Engineer: The target is the bacterial ribonuclease VapC: MTLTLVCVDANLIVRLFSRITTELQVRELWNHWLESEYTIVAPTLIYYELSNALHRAAVAGQILPEEADRALAEAINLNIRLYGDAELHRQALTIARSLRLSATYDAHYLALAQRLQCEFWTSDRRLVNSVQAMFPWVKLVS

The starting design is a 65-residue minibinder: SLAALKQELAEAEAEDERIFQRLKRERGIEDDLEAIVQALKDPEFRAAYRKSMALLLDVLAQMSQ

Modelled complex:
């Protein structure tokens, strides 16, 4: 049985709804996932991070305030499959220690993608550069 | 149709991009994040931007069904 899964982080979702720069690559990638019937997965943490990122962008004047509300509503409609079980937290702590990460937030995404044997797509170039040799399924969204 | 919405989006994005680049040039701002913050204070750009953003959200909603 073939599972078509992809793990994403909050910054990718913010870029999906942003017009600050040309985001054709993010929209093309997302369209590919939806047309190919991928299931989008993430830790429950993603909605805390997403709502915070949208708020910060609006405060900074990078999006209109009403667009933060609409973007969050549309992100909810993406039907992201959420994971927040106790074992995920233990796995994230182990990964953060093993990779010597300064915090566990990224490790939750890594732990989930490892568990589900799927790719993790992020726009965090520093993260990708630091872990890709060991975790080649971590992909950078240019 | 989704294809028709995508075409409308492309046209709206071309228009807001034209206004954005003009404002960026006129104000001498090189950094895109600084430029967008200032452009969103301009009524002409803001109107074009609202149109393109509404179409983007419509496209994403239709893709999600």
């Amino acid at each position: 049985m073939t599972l078509t899964l992809v793990c994403v982080d909050a910054n990718l979702i913010v870029r999906l709804f942003s017009r600050i720069t040309t985001e054709l690559q993010v929209r093309e990638l997302w369209n590919h996932w939806l047309e190919s019937e991928y299931t989008i997965v993430a830790p429950t943490l993603i909605y805390y991070e997403l709502s915070n990122a949208l708020h910060r962008a609006a405060v900074a004047g990078q999006i209109l305030p009403e667009e933060a509300d609409r973007a969050l509503a549309e992100a909810i409609n993406l039907n992201i499959r959420l994971y927040g079980d106790a074992e995920l937290h233990r796995q994230a702590l182990t990964i953060a220690r093993s990779l010597r990460l300064s915090a566990t937030y990224d490790a939750h995404y890594l732990a989930l993608a490892q568990r589900l044997q799927c790719e993790f797509w992020t726009s965090d170039r520093r993260l990708v550069n630091s872990v890709q040799a060991m975790f080649p399924w971590v992909k950078l969204v240019s | 149709s989704l294809a028709a919405l995508k075409q409308e989006l492309a046209e709206a994005e071309a228009e807001d991009e034209r206004i954005f680049q003009r404002l960026k040039r006129e104000r001498g701002i090189e950094d895109d994040l600084e430029a967008i913050v200032q452009a969103l204070k301009d009524p002409e750009f803001r109107a074009a931007y609202r149109k393109s953003m509404a179409l983007l959200l419509d496209v994403l909603a239709q893709m999600s069904q």

Where do they meet?

Analyst: The binder's three helices cover two target loops, one carrying Arg19 and Ile20, the other running from Gly61 to Leu64. Neighbouring target helices offer hydrophobic residues such as Phe17 and Leu34, and charged ones such as Arg27, Glu67 and Arg70. Every structure and outcome here is computed rather than measured.

Engineer: Should I expect Met53Arg, in binder helix 3, to leave binding intact or change it?

Analyst: Change it, much for the better, in the prediction. Methionine only rests against the target's Glu67. Arginine makes a salt bridge to it and a hydrogen bond to the backbone of target Phe17, which probably outweigh the nearby positive charge of target Arg27. This variant becomes the running best.

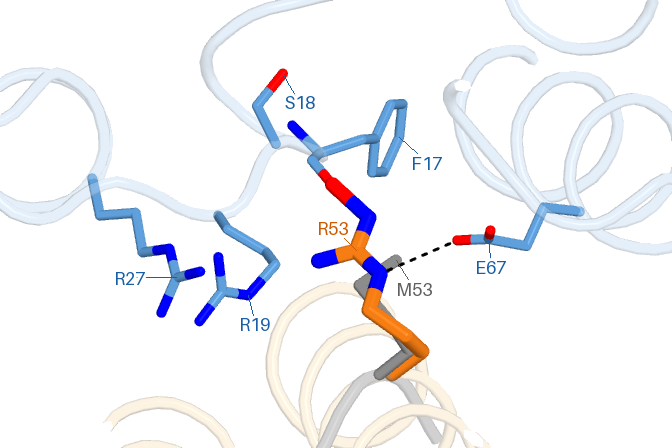
Met53Arg, with the old side chain gray, the new one orange, and target residues including Phe17, Arg27 and Glu67 blue. The close-ups each come from a single predicted structure, whose polar contacts are dashed; the text follows the consensus of the predictions, so the two can differ.

Engineer: Is adding Ser64Trp, at the end of helix 3, better, worse or the same?

Analyst: Predicted to be better, so it is carried forward. Serine has a backbone hydrogen bond with target Asn79. Tryptophan instead lies against the target's Leu16, Phe17, Trp30, Leu34 and Leu78 and hydrogen-bonds to Asn31. Its broad ring seems well suited to covering this hydrophobic patch.

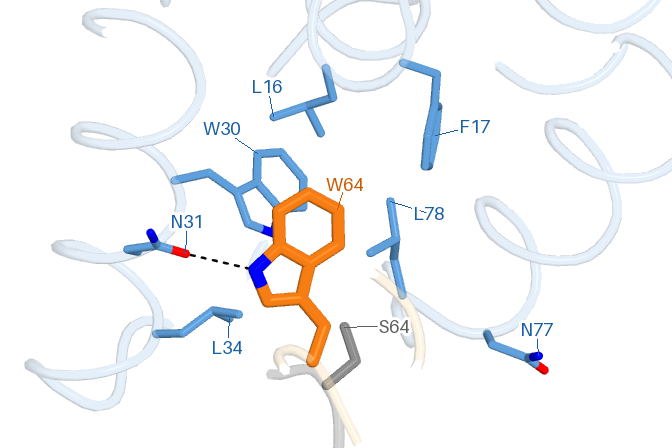
Ser64Trp among target Leu16, Phe17, Trp30, Asn31, Leu34 and Leu78.

Engineer: Does Asp58Glu, also in helix 3, make a weaker or stronger partner?

Analyst: Weaker, as modelled, so aspartate stays. Its salt bridge to target Arg70 disappears, glutamate finds no lasting partner, and binder Trp64 loses touch with target Leu16 and Phe17. The charge is unchanged, so side-chain length is the likely issue.

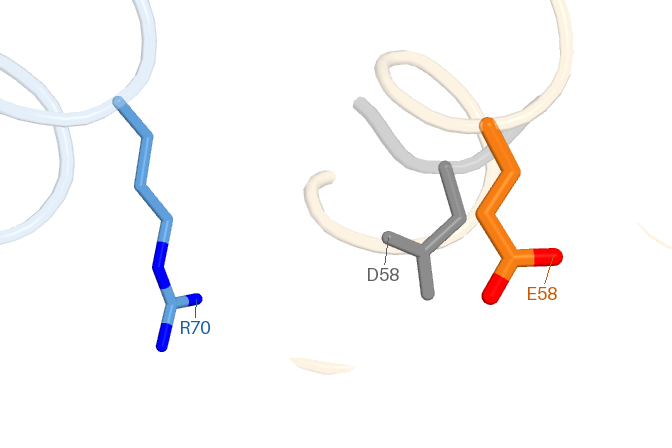
Asp58Glu beside target Arg70.

Engineer: What verdict would you give Asp32Glu, in helix 2?

Analyst: Very unfavourable; predicted binding drops sharply. Aspartate only grazes target Ile20, and glutamate holds no steady contact. Among other shifts, binder Leu33 leaves Ile20 and Trp64 loses its hydrogen bond. Position 32's own contacts hardly explain so large a drop.

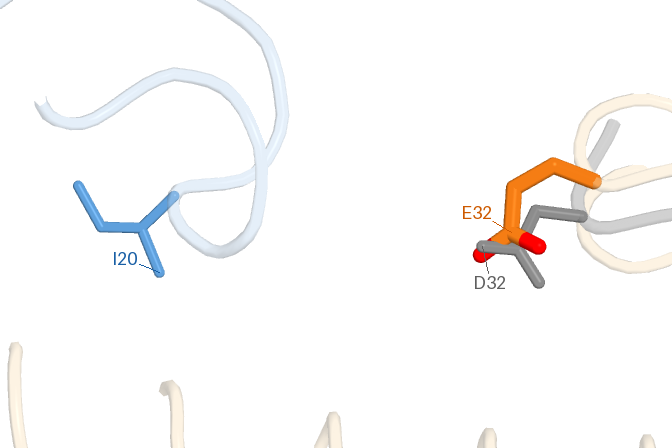
Asp32Glu near target Ile20.

Engineer: Would Trp64Tyr leave binding intact?

Analyst: No, it is expected to worsen it. Tyrosine still touches the target's Leu34 and Leu78 and hydrogen-bonds to Trp30, but gives up Leu16, Phe17 and the bond to Asn31. The smaller ring apparently covers too little of the patch, and tryptophan stays.

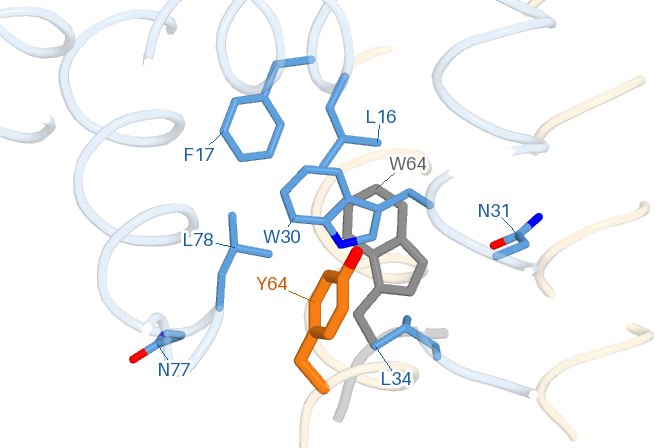
Trp64Tyr among target Leu16, Phe17, Trp30, Asn31, Leu34 and Leu78.

Engineer: How does Tyr49Ser, in helix 3, compare with the running best?

Analyst: Far worse, by prediction. Tyrosine sits against the target's Arg19, Leu64 and Glu67 and hydrogen-bonds to that glutamate. Serine keeps no stable contact, and the binder docks differently. A ring that spans both target loops may be what sets the orientation.

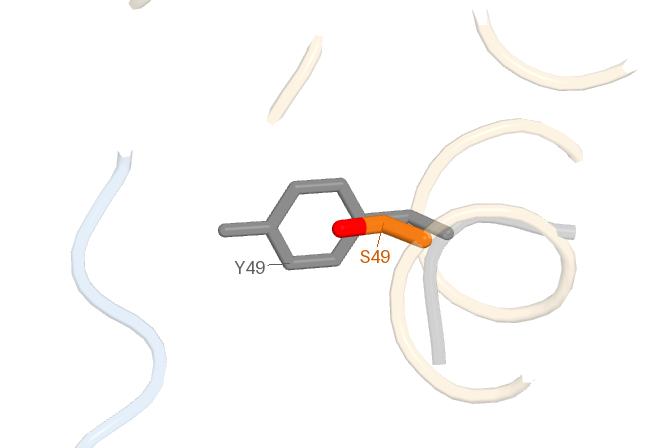
Tyr49Ser, with the old binder laid onto the new pose and no target residue close enough to draw.

Engineer: Is the Ile36Tyr variant a weaker or stronger partner?

Analyst: Much weaker, the prediction suggests. This helix 2 isoleucine nestles against target Ile20. With tyrosine the binder cannot be placed reliably, so there are no new contacts to interpret. The ring may simply be too bulky there.

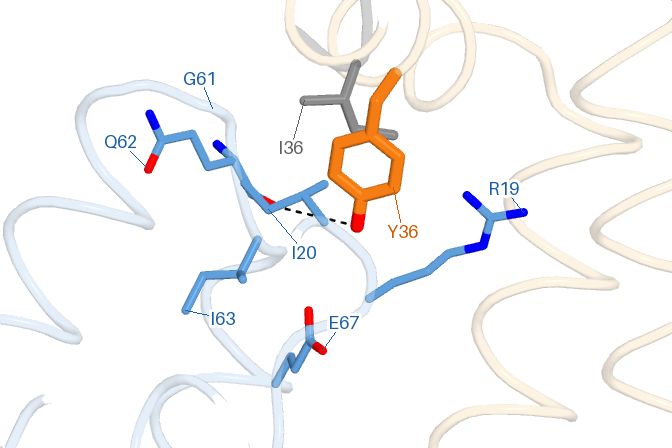
Ile36Tyr with target Arg19, Ile20, Gly61, Gln62, Ile63 and Glu67.

Engineer: What is your verdict on Asp32Trp?

Analyst: Strongly unfavourable; computed binding falls a long way. Tryptophan makes fuller contact with target Ile20 than aspartate does, but binder Leu33 loses its own, as it does with glutamate. Perhaps the short aspartate helps shape the start of helix 2.

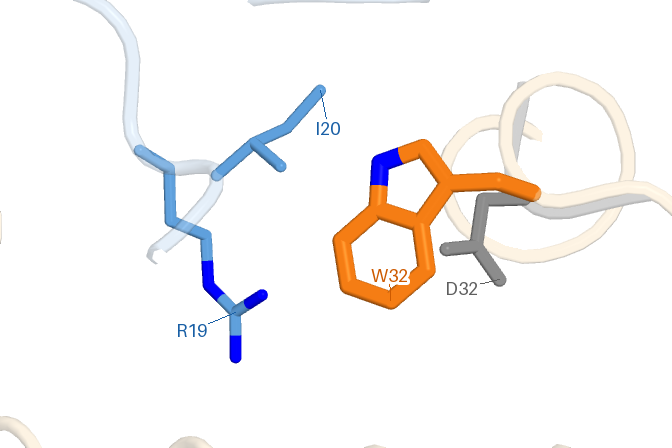
Asp32Trp near target Arg19 and Ile20.

Engineer: Should I expect Leu60His, in helix 3, to change binding?

Analyst: Yes, predicted binding gets much worse. Both side chains touch target Phe17, so that contact alone does not explain it. Polar histidine is plausibly a poorer neighbour for this hydrophobic surface, and binder Arg53 also loses its packing against target Glu67.

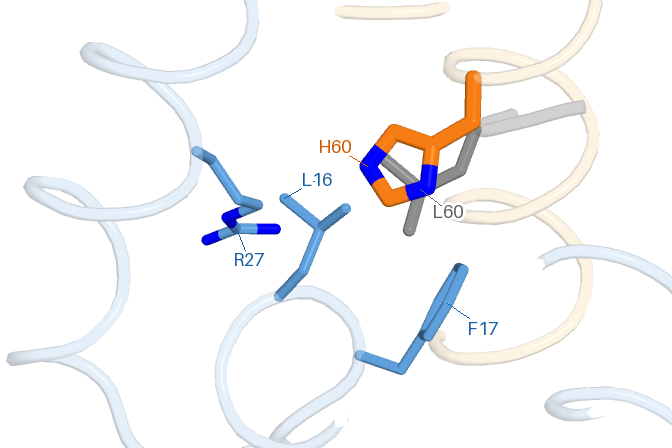
Leu60His with target Leu16, Phe17 and Arg27.

Engineer: Is Leu56Arg, one turn earlier, better, worse or the same?

Analyst: Far worse, as computed. Leucine lies along target Arg27, whereas the arginine variant finds no convincing binding arrangement. Repulsion is a reasonable guess, since this arginine may lack the compensating acidic partner that binder Arg53 has.

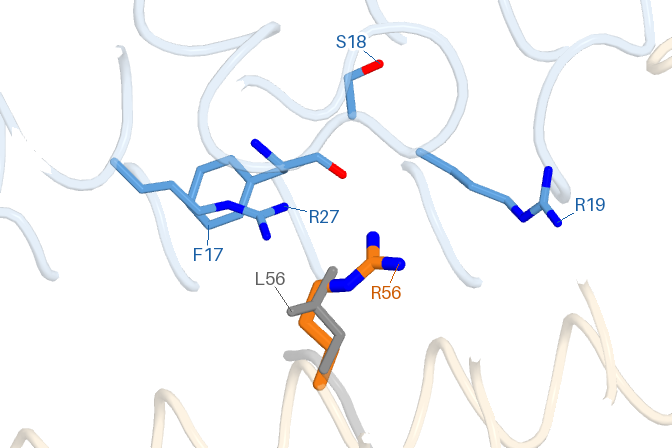
Leu56Arg laid onto the earlier design's pose, with target Phe17, Ser18, Arg19 and Arg27.

Engineer: Does Leu40Gln, in helix 2, weaken or strengthen the pairing?

Analyst: It is predicted to weaken it greatly. Leucine meets the target's Ile63 and Leu64, and with glutamine the binder's placement becomes uncertain. An amide is presumably a poor match for those hydrophobic loop residues.

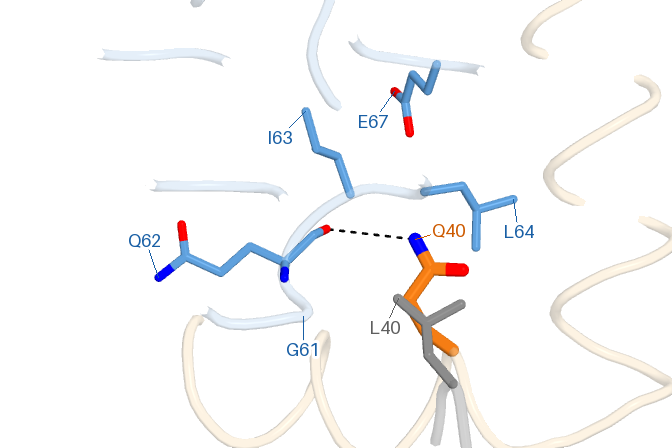
Leu40Gln with target Gly61 to Leu64 and Glu67.

Engineer: How would you judge Phe20His, in helix 1?

Analyst: Very unfavourable; expected binding goes far down. Phenylalanine only brushes target Arg19, yet histidine leaves no trustworthy model of the complex. So light a contact does not account for that, though the ring might also support the binder's own fold.

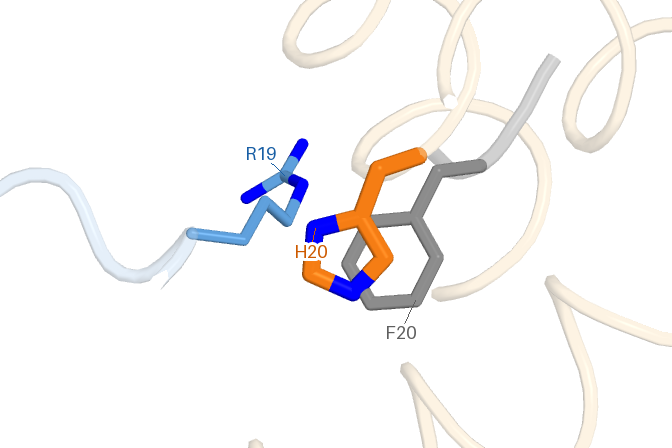
Phe20His beside target Arg19.

Engineer: Does Phe20Thr leave binding intact, or change it?

Analyst: It changes predicted binding greatly for the worse. Again the ring that skims target Arg19 is gone and the docking is unresolved. Threonine is small and branched near the backbone, so it may neither fill the space nor suit the helix.

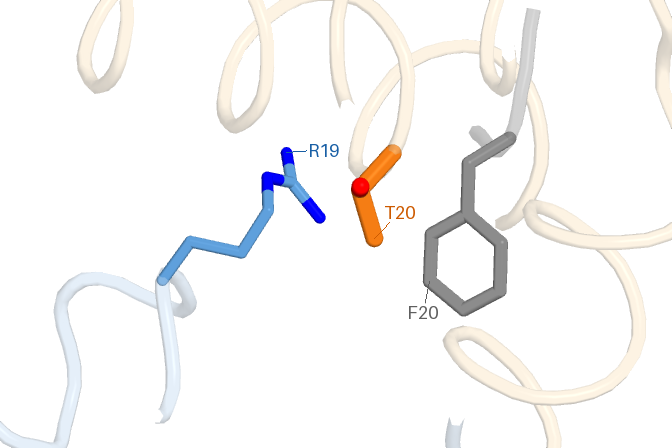
Phe20Thr beside target Arg19.

Engineer: Is Leu57Phe, in helix 3, better, worse or the same as the running best?

Analyst: Better, in the prediction. Leucine touches the target's Phe17 and Arg70, and phenylalanine keeps both while reaching Glu67 and Ala71. The larger, flat side chain probably fills that space more completely. It joins Arg53 and Trp64 in the running best.

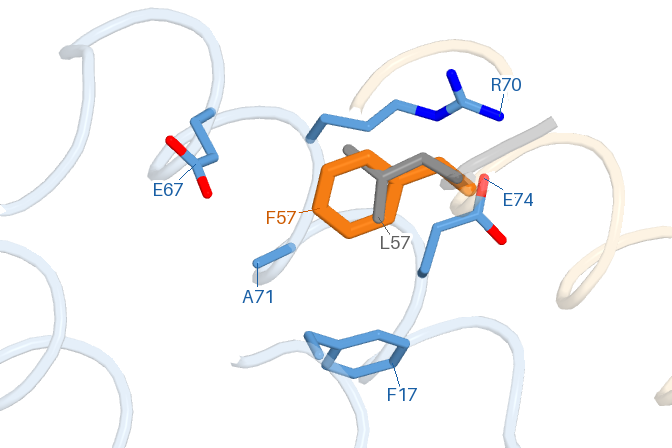
Leu57Phe among target Phe17, Glu67, Arg70, Ala71 and Glu74.

Engineer: Does Asp16Gln, in helix 1, give a weaker or stronger partner?

Analyst: A far weaker one, as modelled. Aspartate forms a salt bridge with target Arg19, which neutral glutamine scarcely reaches. Losing the charge pair is the likely cost, and aspartate stays.

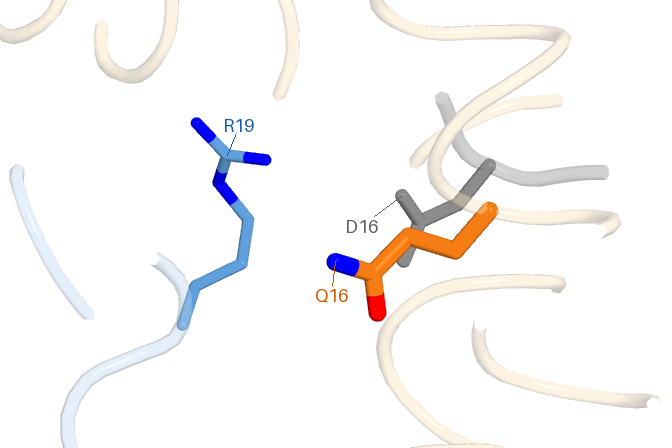
Asp16Gln beside target Arg19.

Engineer: What verdict does Leu40His get?

Analyst: Unfavourable; computed binding goes down. Histidine keeps target Leu64 and hydrogen-bonds to the backbone of Gln62, but loses Ile63. Binder Arg46 also comes away from Leu64, and Trp64 loses its hydrogen bond. As with glutamine, a polar group seems unable to make up for leucine's hydrophobic fit.

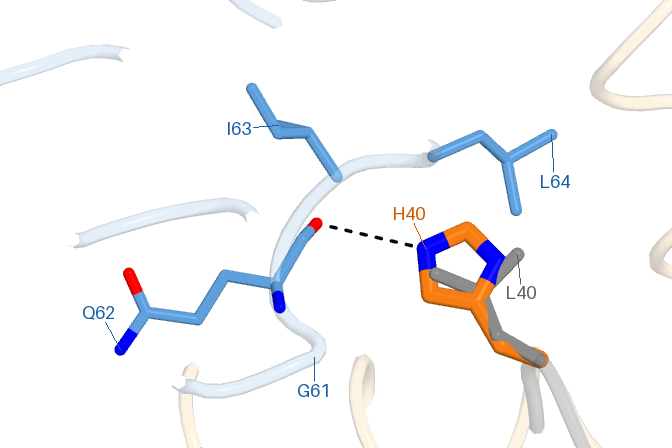
Leu40His with target Gly61, Gln62, Ile63 and Leu64.

Engineer: Should I expect Phe20Tyr to change binding?

Analyst: Predicted binding stays about the same, so phenylalanine is kept. In the current running best it rests against target Arg19, and tyrosine does likewise. Taken with histidine and threonine, this suggests the position needs a full six-membered aromatic ring.

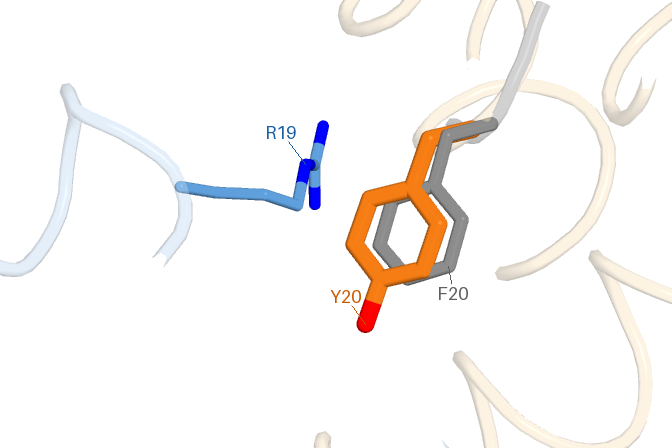
Phe20Tyr beside target Arg19.

Engineer: Which design ranks highest overall?

Analyst: Met53Arg + Leu57Phe + Ser64Trp, which has a confidently modelled interface and is predicted to bind far better than the start. Its sequence is: SLAALKQELAEAEAEDERIFQRLKRERGIEDDLEAIVQALKDPEFRAAYRKSRALLFDVLAQMWQ

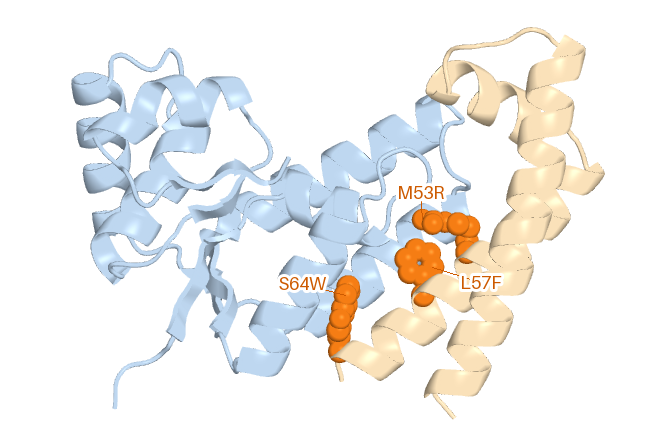
The whole final complex, with the target pale blue, the binder pale orange, and the side chains that differ from the start as orange spheres.

Engineer: What does this target want from a binder?

Analyst: The predictions favour large, well-matched side chains on binder helix 3. Tyr49 spans the target's two loops, Arg53 pairs with its Glu67, Phe57 fits between its Phe17 and Arg70, and Trp64 covers the hydrophobic patch around its Leu34. They also favour aspartates at binder positions 16 and 58, facing target Arg19 and Arg70, and phenylalanine or tyrosine at 20. Aliphatic side chains fare best among those tried at binder Ile36, Leu40, Leu56 and Leu60.

They argue against polar replacements at 40 and 60, positive charge at 56, a bulky ring at 36, loss of charge at 16, and smaller side chains at 20, 49 or 64. Keeping the charge is not always enough either: at both 32 and 58, merely lengthening aspartate to glutamate lowers predicted binding.